User: Which surface of CopZ, a bacterial copper chaperone, does this antibody Fv cover? These are the sequences I'm starting from.
Target: MNQEPRKQAFQITGMTCGHCKSAVESAIRATDGVTAAQVDLKAGKAVVEGQFVDKSIMASVEEAGYEAVASN
Starting design: VH: EVQLVQSGGGLVKPGGSLRLSCAASGITDDMRIMSWVRQAPGKGLEWVSVIYSGDITFYADSVKGRFTISRDNSKNTLYLQMNSLRAEDTAVYYCARRERERLPSAALDYWGQGTLVTVSS VL: DIQMTQSPSSLSASVGDRVTITCRASQSIGTRLNWYQQKPGKAPKLLIYAASNLASGVPSRFSGSGSETEFTLTISSLHPDDFATYYCQQKNKGHPLTFGQGTKVEIK

Modelled complex:
């Protein structure tokens, strides 16, 4: 059964600057199955597209020095 | 300074169980990202498991379903519960920690002393 | 999974020699490559993180370079204390981490 790519929002804590945004986007984009990621620094949110497991996104963000939880 | 002190190894028969412990000191926050890495006698390093904040866990395929990583932050202790042990699980097991935040490379900069697990008839 | 291949598997060298160990990744990993030193009977010790950064307390004779798929660890002038096995390790795309098979350096 084929499904469209997932689109999932995450709430990110600890981002305070522009280079933080770039670091989080880089980490998420390097995660297996991710095809797109956009971070909104002011909202503290990331929107991630692709075929991925939410736990892997949260782990990648933590490895970059921040914390993430899935949100909707 | 972070120190990791391990315990709980030993000799066990195939099919048996052991629980490894890794007590951390010098931690300024929760144990955050903690890993188990093993090394079979005369062999290289093999990653086993990792635990992240919120108890998000991952396992090597060779141990999935048999090993469980967990921690107790009130005791600053990491655990590896090993069930259904096999001869190929014989190794020195290390706990390891990533201390430096914002390191994109996932470097393991603190290691325990290693605990030998021998699985033999 | 990302395979890490080290070369050589072992080498012998004299005190004072320049030693170079290479590590190749089966796919691009950016600079997400770490190097460890392990002496017999001891836990591994981090030497280099993120391809080229010296870890705390590591002598400046150690250096790392490379990106994407090819990385090197260099010891500019080998010391007796540098007898050990060296491992590269990557963390990219999901989990697992993977290690190279190791390079044993013996001092003549």
């Amino acid at each position: 059964m084929n499904q469209e790519p997932r689109k999932q929002a995450f709430q990110i804590t600890g981002m305070t600057c522009g280079h933080c945004k770039s670091a989080v986007e880089s980490a998420i984009r390097a995660t297996d199955g991710v095809t797109a990621a956009q971070v909104d620094l002011k909202a503290g949110k990331a929107v991630v597209e692709g075929q991925f497991v939410d736990k892997s996104i949260m782990a990648s963000v933590e490895e970059a020095g921040y914390e993430a939880v899935a949100s909707n | 300074e972070v120190q990791l002190v391990q315990s709980g190894g030993g000799l066990v028969k195939p099919g048996g169980s052991l629980r490894l412990s890794c007590a951390a000191s010098g931690i300024t926050d929760d144990m955050r990202i903690m890993s188990w890495v093993r090394q079979a006698p005369g062999k290289g390093l093999e990653w086993v498991s990792v635990i992240y904040s919120g108890d998000i866990t991952f396992y090597a395929d060779s141990v999935k379903g048999r090993f469980t990583i967990s921690r107790d932050n009130s005791k600053n202790t990491l655990y590896l519960q090993m069930n259904s042990l096999r001869a190929e699980d014989t190794a020195v097991y290390y706990c390891a920690r990533r201390e430096r935040e914002r390191l994109p490379s996932a470097a393991l900069d603190y290691w325990g002393q290693g605990t030998l697990v021998t699985v033999s008839s | 999974d990302i395979q890490m291949t080290q070369s050589p598997s072992s080498l012998s060298a004299s005190v004072g020699d320049r030693v170079t160990i290479t590590c190749r990744a089966s796919q691009s990993i950016g600079t997400r490559l770490n190097w460890y030193q392990q002496k017999p009977g001891k836990a591994p010790k981090l030497l280099i993180y993120a391809a080229s950064n010296l870890a705390s307390g590591v002598p400046s004779r150690f250096s790392g370079s490379g990106s994407e798929t090819e990385f090197t660890l260099t010891i500019s002038s080998l010391h007796p204390d540098d007898f050990a096995t060296y491992y590269c390790q990557q963390k990219n795309k999901g989990h697992p981490l993977t290690f190279g098979q190791g390079t044993k350096v013996e001092i003549k």

Model: Mostly one helical face, running from K55 to A64, plus the nearby G65, Y66 and E67 and a second patch around H19, A23 and A30 to D32. It is rich in acid: E62, E63 and E67 stand out, with K55 a positive spot at one edge. In the starting model, H:R32 forms a salt bridge with E62 and L:K91 one with E63. H:Y52 lies against A59, E62 and E63 and hydrogen-bonds to E63, while H:I56 and H:F58 cover the K55 end. Residues are counted straight along each chain. No measured affinities underlie any of this; structures and binding outcomes alike are computed predictions.

User: The starting design is the incumbent, then. What's the effect of H:R32Q, H:F58L and L:G94E together on binding to the target?

Model: Negative, by prediction. In the incumbent, H:R32 in CDR-H1 pairs with E62, H:F58 in CDR-H2 rests on K55 and A59, and L:G94 in CDR-L3 has no lasting contact. The candidate's modelled pose is too uncertain to read new contacts from. Glutamine carries no charge, so a lost salt bridge probably contributes, but three swaps share the result. The incumbent stays.

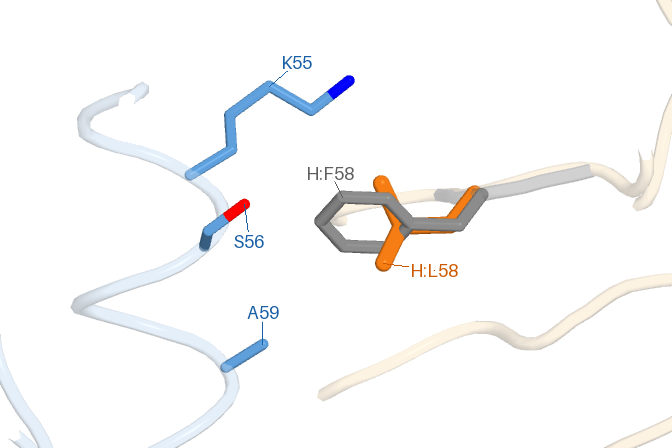
H:F58L laid onto the earlier pose near K55, S56 and A59, with the old side chain gray, the new one orange and the target blue. Here and below, any dashes link polar atoms that lie close in one sampled model; the text follows the consensus of the predictions, so the two can differ.

User: How's binding affected by H:I56V, L:R32K and L:N92L?

Model: Negatively, the model predicts. H:I56 in CDR-H2 sits against K55 and M58; L:R32 in CDR-L1 and L:N92 in CDR-L3 only graze the target around A30. Again the candidate's pose is unreliable. Valine is smaller than isoleucine and may cover K55 and M58 less well, though the swaps can't be separated. The incumbent stays.

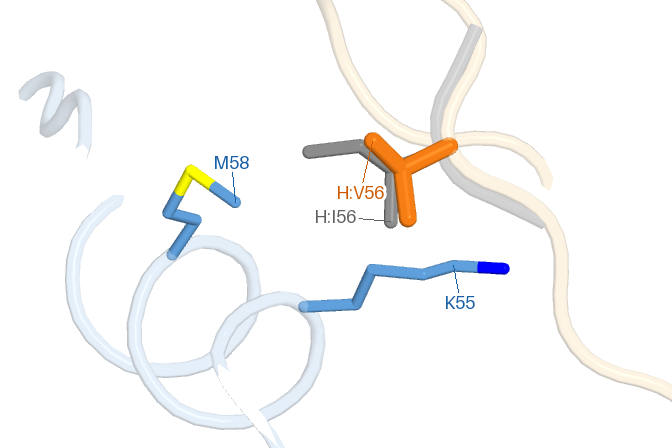
H:I56V laid onto the earlier pose, with K55 and M58 of the target.

User: Give a verdict on H:F58Y with H:E101G: tighter, looser, or same binding?

Model: Looser, as predicted. H:F58 covers K55 and A59, while H:E101 in CDR-H3 holds no stable contact. Tyrosine keeps the ring and glycine gives up no visible contact, so the contacts don't explain the drop, and the candidate's pose is too unsure to help. The incumbent stays.

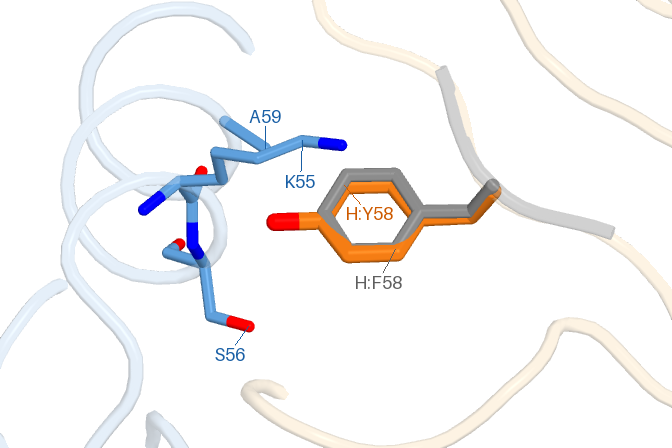
H:F58Y laid onto the earlier pose, beside K55, S56 and A59.

User: What's the effect of H:R102P plus L:R32K?

Model: Negative, in the prediction. H:R102 in CDR-H3 lies against Y66 in the incumbent, and L:R32 makes only slight contact with S26 and A30. No dependable pose emerges for the candidate. Proline lacks arginine's long side chain, so cover over Y66 may be lost, but the second swap leaves that open. The incumbent stays.

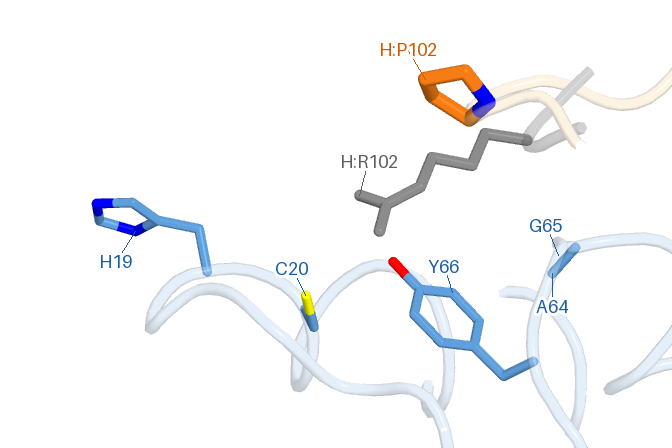
H:R102P in the region of H19, C20, A64, G65 and Y66.

User: How's binding affected by H:Y52K, H:I56Y and L:H95R?

Model: Negatively, it is predicted. H:Y52 in CDR-H2 has its ring against A59, E62 and E63 and a hydrogen bond to E63; H:I56 covers K55 and M58; L:H95 in CDR-L3 has no steady partner yet. The new contacts can't be modelled with confidence. Lysine suits an acidic surface by charge but has no ring to lay on A59, which may matter here. The incumbent stays.

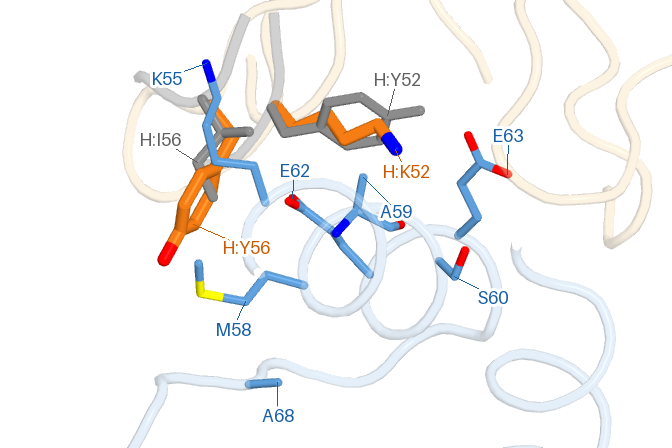
H:Y52K and H:I56Y laid onto the earlier pose, among K55, M58, A59, S60, E62, E63 and A68.

User: Your verdict on H:E101G with L:G94S: tighter, looser, or same?

Model: Tighter, by prediction. Neither old residue has a lasting contact. Now H:G101 lightly meets E63, A64 and G65, and L:S94 lightly meets D32. Removing a negative charge near E63 could ease repulsion, but H:E101G also sat in a losing pair earlier, so its share is unsettled. This candidate becomes the incumbent.

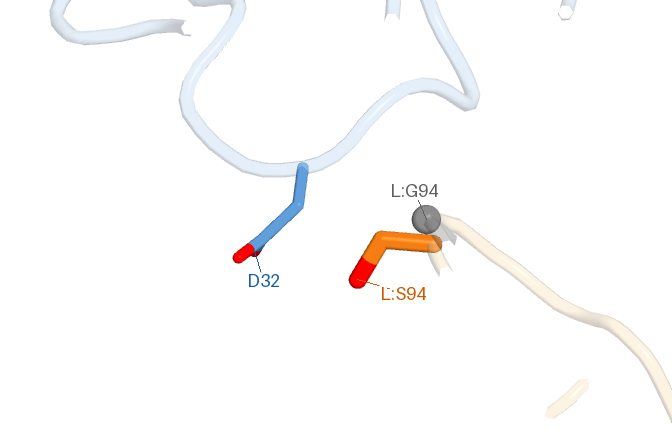
L:G94S beside D32 of the target.

User: What's the effect of H:Y52W and H:I56R on that new incumbent?

Model: Negative, and strongly so in the prediction. The incumbent's H:Y52 contacts A59, E62 and E63, with its hydrogen bond to E63, and H:I56 covers K55 and M58. The candidate has no trustworthy pose. Arginine at 56 would bring positive charge towards K55, a likely penalty, though H:Y52W may share the blame. The incumbent stays.

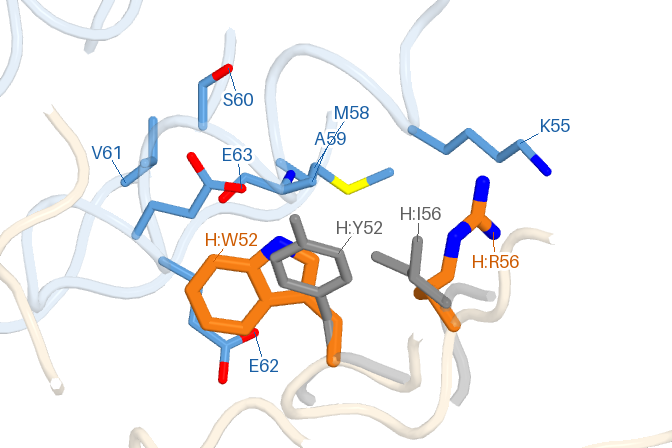
H:Y52W and H:I56R laid onto the earlier pose, among K55, M58, A59, S60, V61, E62 and E63.

User: How's binding affected by L:P96I alone?

Model: Positively, and by a large predicted margin. Position 96, in CDR-L3, has no steady target contact before or after. The change shows up next door: the side chain of L:H95 gains a hydrogen bond to the backbone of S56 and settles against S56 and A59. The benefit therefore looks indirect, with isoleucine perhaps favoring a better placement of the histidine. This candidate is the new incumbent.

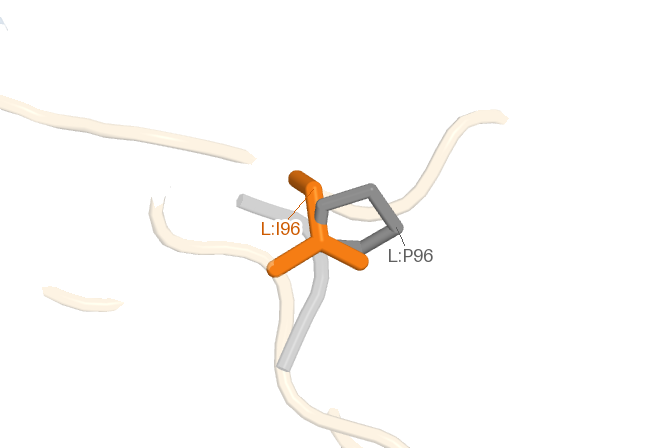
L:P96I, with no target residue close enough to be drawn.

User: Verdict on H:F58Y with H:R102P: tighter, looser, or same binding?

Model: Same, as far as the prediction can tell. H:Y58 keeps only light contact with K55, S56 and A59. H:R102 has no stable contact in this incumbent, and P102 lightly meets A23 and A64. H:P104 gains contact with E63 and L:H95 a hydrogen bond to S56, but H:T57 loses its backbone hydrogen bond to K55 and L:H95 its bond to S60. Gains and losses may simply offset. The incumbent stays.

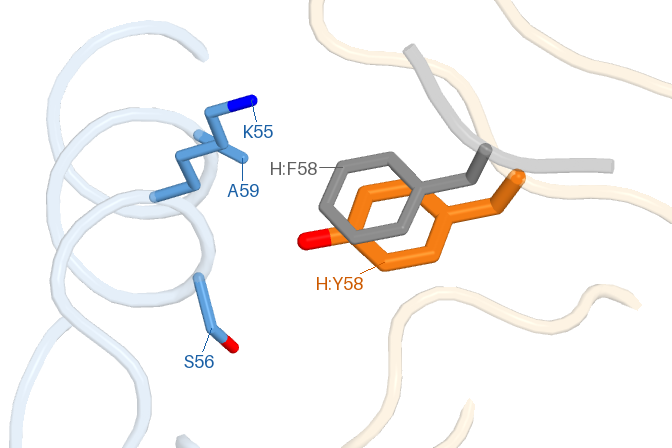
H:F58Y beside K55, S56 and A59 of the target.

User: What's the effect of H:F58Y, H:R98I and H:E99N?

Model: Positive, the model predicts. There are costs: H:R98 in CDR-H3 gives up a salt bridge with E63, H:Y58 touches K55, S56 and A59 only lightly, H:Y52 loses contact with E62, and the H:T57 bond to K55 and L:H95 bond to S60 disappear. In return, the H:R100 side chain hydrogen-bonds to the backbone of E62 and rests on E63, where H:P104 also settles; N99 lightly meets E63. Replacing acidic E99 with a neutral residue plausibly suits this surface, but all three swaps share the credit. This candidate becomes the incumbent.

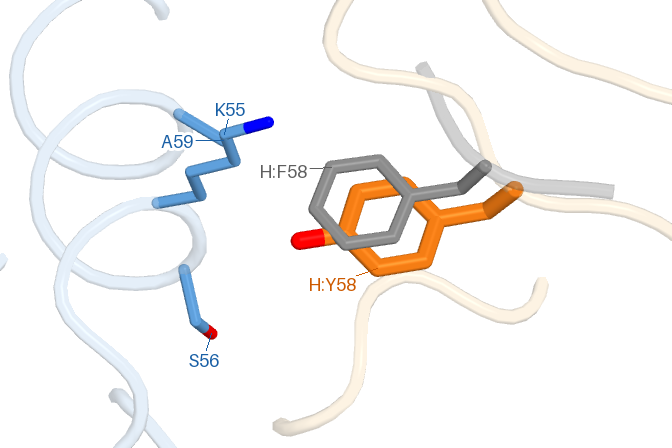
H:F58Y in its modelled place by K55, S56 and A59.

User: How's binding affected by H:Y52S alone?

Model: Negatively, with a large predicted loss. The incumbent's Y52 covers A59 and E63 and hydrogen-bonds to E63; serine only grazes A59 and E62. H:R100 also loses its bond to the backbone of G65, while L:H95 gains one to S60. Serine is too small to replace the tyrosine ring, the likeliest reason. The incumbent stays.

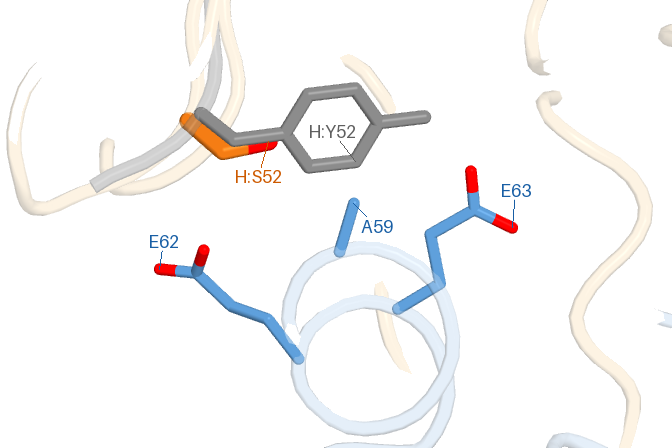
H:Y52S facing A59, E62 and E63.

User: Verdict on H:R32L with H:S53V: tighter, looser, or same?

Model: Looser, by prediction. H:R32 now forms its salt bridge with E67, and leucine has no steady contact there. At 53, in CDR-H2, the backbone hydrogen bond to E62 survives, but valine swaps the side-chain hydrogen bond for nonpolar contact. H:Y52 gains contact with E62. Losing arginine's charge beside an acid probably hurts, though the swaps aren't separated. The incumbent stays.

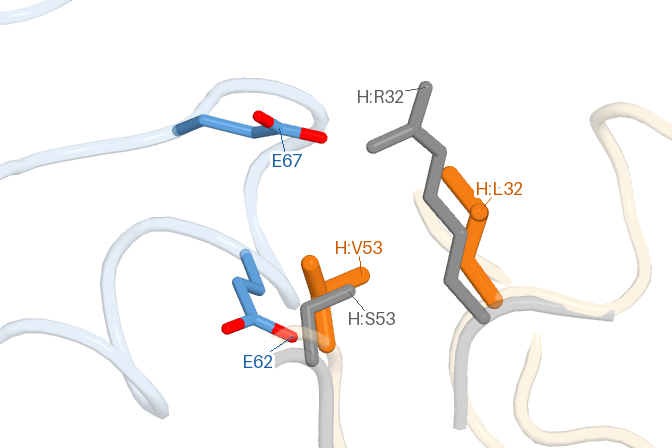
H:R32L and H:S53V, with E67 and E62 of the target.

User: What's the effect of H:Y52I alone?

Model: Negative, in the prediction, though the drop is not rated as large as for H:Y52S. Isoleucine still covers A59 and now meets E62, but the hydrogen bond to E63 is gone. H:S53 loses its backbone bond to E62, while H:R100 gains a salt bridge with E62 and a bond to the backbone of Y66. Isoleucine supplies bulk without a polar group, which probably isn't enough. The incumbent stays.

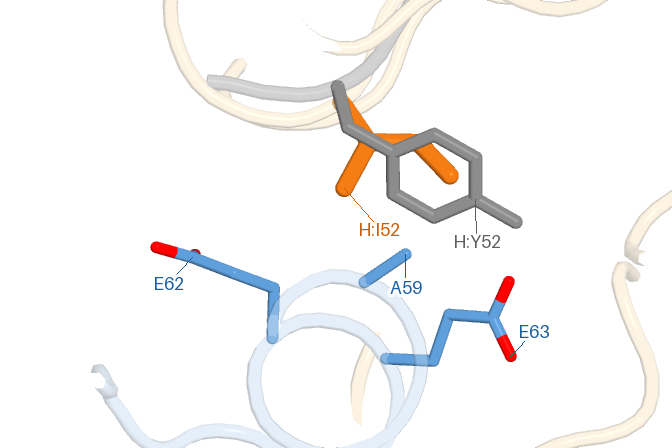
H:Y52I beside A59, E62 and E63.

User: How's binding affected by H:Y52K with H:R102I?

Model: Negatively, and heavily, the model predicts. Y52 has the contacts just described, and H:R102 now rests on H19. The candidate's pose can't be trusted for detail. Lysine again lacks the aromatic ring, a likely part of the loss, but H:R102I is confounded with it. The incumbent stays.

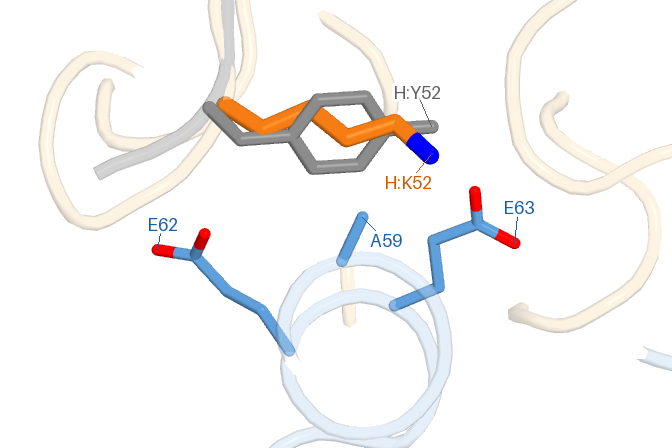
H:Y52K laid onto the earlier pose, near A59, E62 and E63.

User: Verdict on H:Y58D with L:H95R: tighter, looser, or same binding?

Model: Looser, by a wide predicted margin. H:Y58's light contacts with K55, S56 and A59 vanish with aspartate. L:H95 hydrogen-bonds to S56, including its backbone, and to E63, and lies against S56, A59 and S60; arginine keeps only S56. H:Y52's new contact with E62 doesn't make up for it. Arginine's larger, differently shaped side chain probably fits this pocket of contacts poorly, but the pair is untangled by nothing here. The incumbent stays.

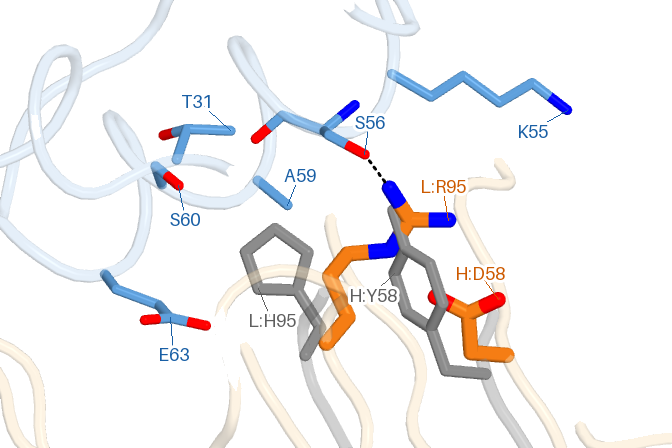
H:Y58D and L:H95R among T31, K55, S56, A59, S60 and E63.

User: What's the effect of H:Y58S, H:G101F and L:H95G?

Model: Negative, again with a large predicted loss. Serine at 58 and glycine at 95 hold no steady contact. H:G101 loses its backbone-to-backbone hydrogen bond with E63, and phenylalanine only brushes E63 and A64. H:R100 gains a bond to the backbone of Y66. Glycine has no side chain to replace the histidine's contacts, a probable factor among three. The incumbent stays.

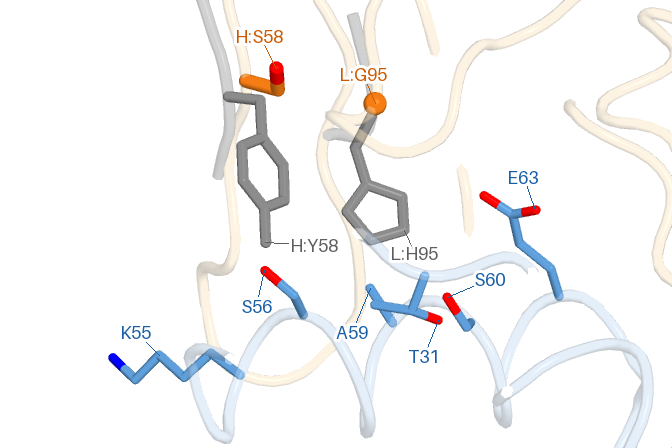
H:Y58S and L:H95G among T31, K55, S56, A59, S60 and E63.

User: How's binding affected by H:R100F with H:P104H?

Model: Negatively, and by a large predicted margin. The H:R100 side chain hydrogen-bonds to the backbone of E62 and G65 and covers E63 and G65; phenylalanine keeps only E63. H:P104 sits on E63 and A64, where histidine makes lighter contact. H:Y52 gains contact with E62. Phenylalanine can't make arginine's side-chain hydrogen bonds, a likely cause, though H:P104H may contribute. The incumbent stays.

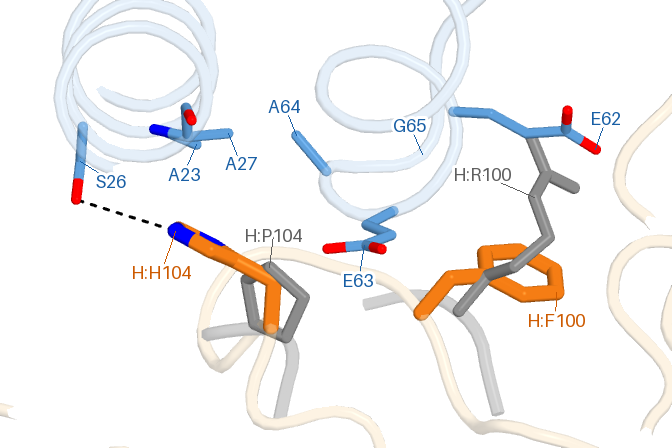
H:R100F and H:P104H near A23, S26, A27, E62, E63, A64 and G65.

User: So which design comes out on top, and what does this target want from a binder?

Model: The best is the incumbent carrying H:F58Y, H:R98I, H:E99N, H:E101G, L:G94S and L:P96I, predicted to bind far better than the start.
Final design: VH: EVQLVQSGGGLVKPGGSLRLSCAASGITDDMRIMSWVRQAPGKGLEWVSVIYSGDITYYADSVKGRFTISRDNSKNTLYLQMNSLRAEDTAVYYCARINRGRLPSAALDYWGQGTLVTVSS VL: DIQMTQSPSSLSASVGDRVTITCRASQSIGTRLNWYQQKPGKAPKLLIYAASNLASGVPSRFSGSGSETEFTLTISSLHPDDFATYYCQQKNKSHILTFGQGTKVEIK

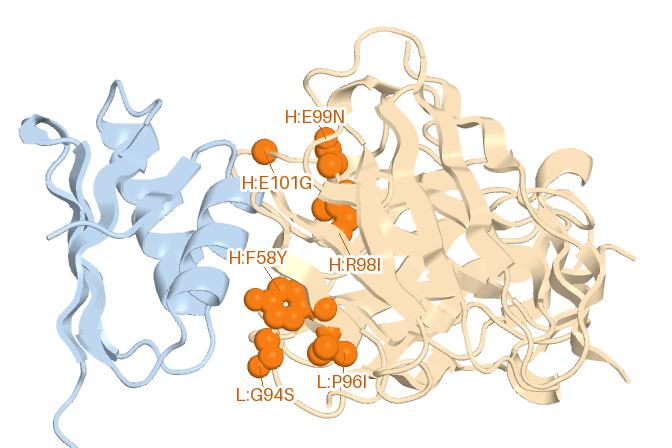
The whole modelled complex, with the target pale blue, the binder pale orange and the side chains changed from the start as orange spheres.

The predictions favor a binder that answers the acidic helix with both charge and shape. H:Y52 is the clearest case: serine and isoleucine each lose alone, and lysine and tryptophan lose in company, so keep an aromatic ring that can also hydrogen-bond to E63. Keep positive charge at H:R32 for E67 and a long, hydrogen-bonding arginine at H:R100; their replacements lose, though only in combinations. L:K91 and L:K93 also serve the acidic side, at E63 and around D32, but neither is tested.

At the K55 end, H:I56 favors its medium-sized nonpolar side chain, since valine, tyrosine and arginine all sit in losing groups. Position H:58 accepts phenylalanine or tyrosine, while leucine, aspartate and serine appear only in losing sets. Keep L:H95 for S56 and its neighbors, and isoleucine at L:96, the one gain isolated to a single swap.

Avoid shrinking H:Y52, stripping charge that faces the glutamates, or crowding H:G101. Losing the acids at H:99 and H:101 appears in winning sets, but their separate value stays unproven, as does the best choice at H:102.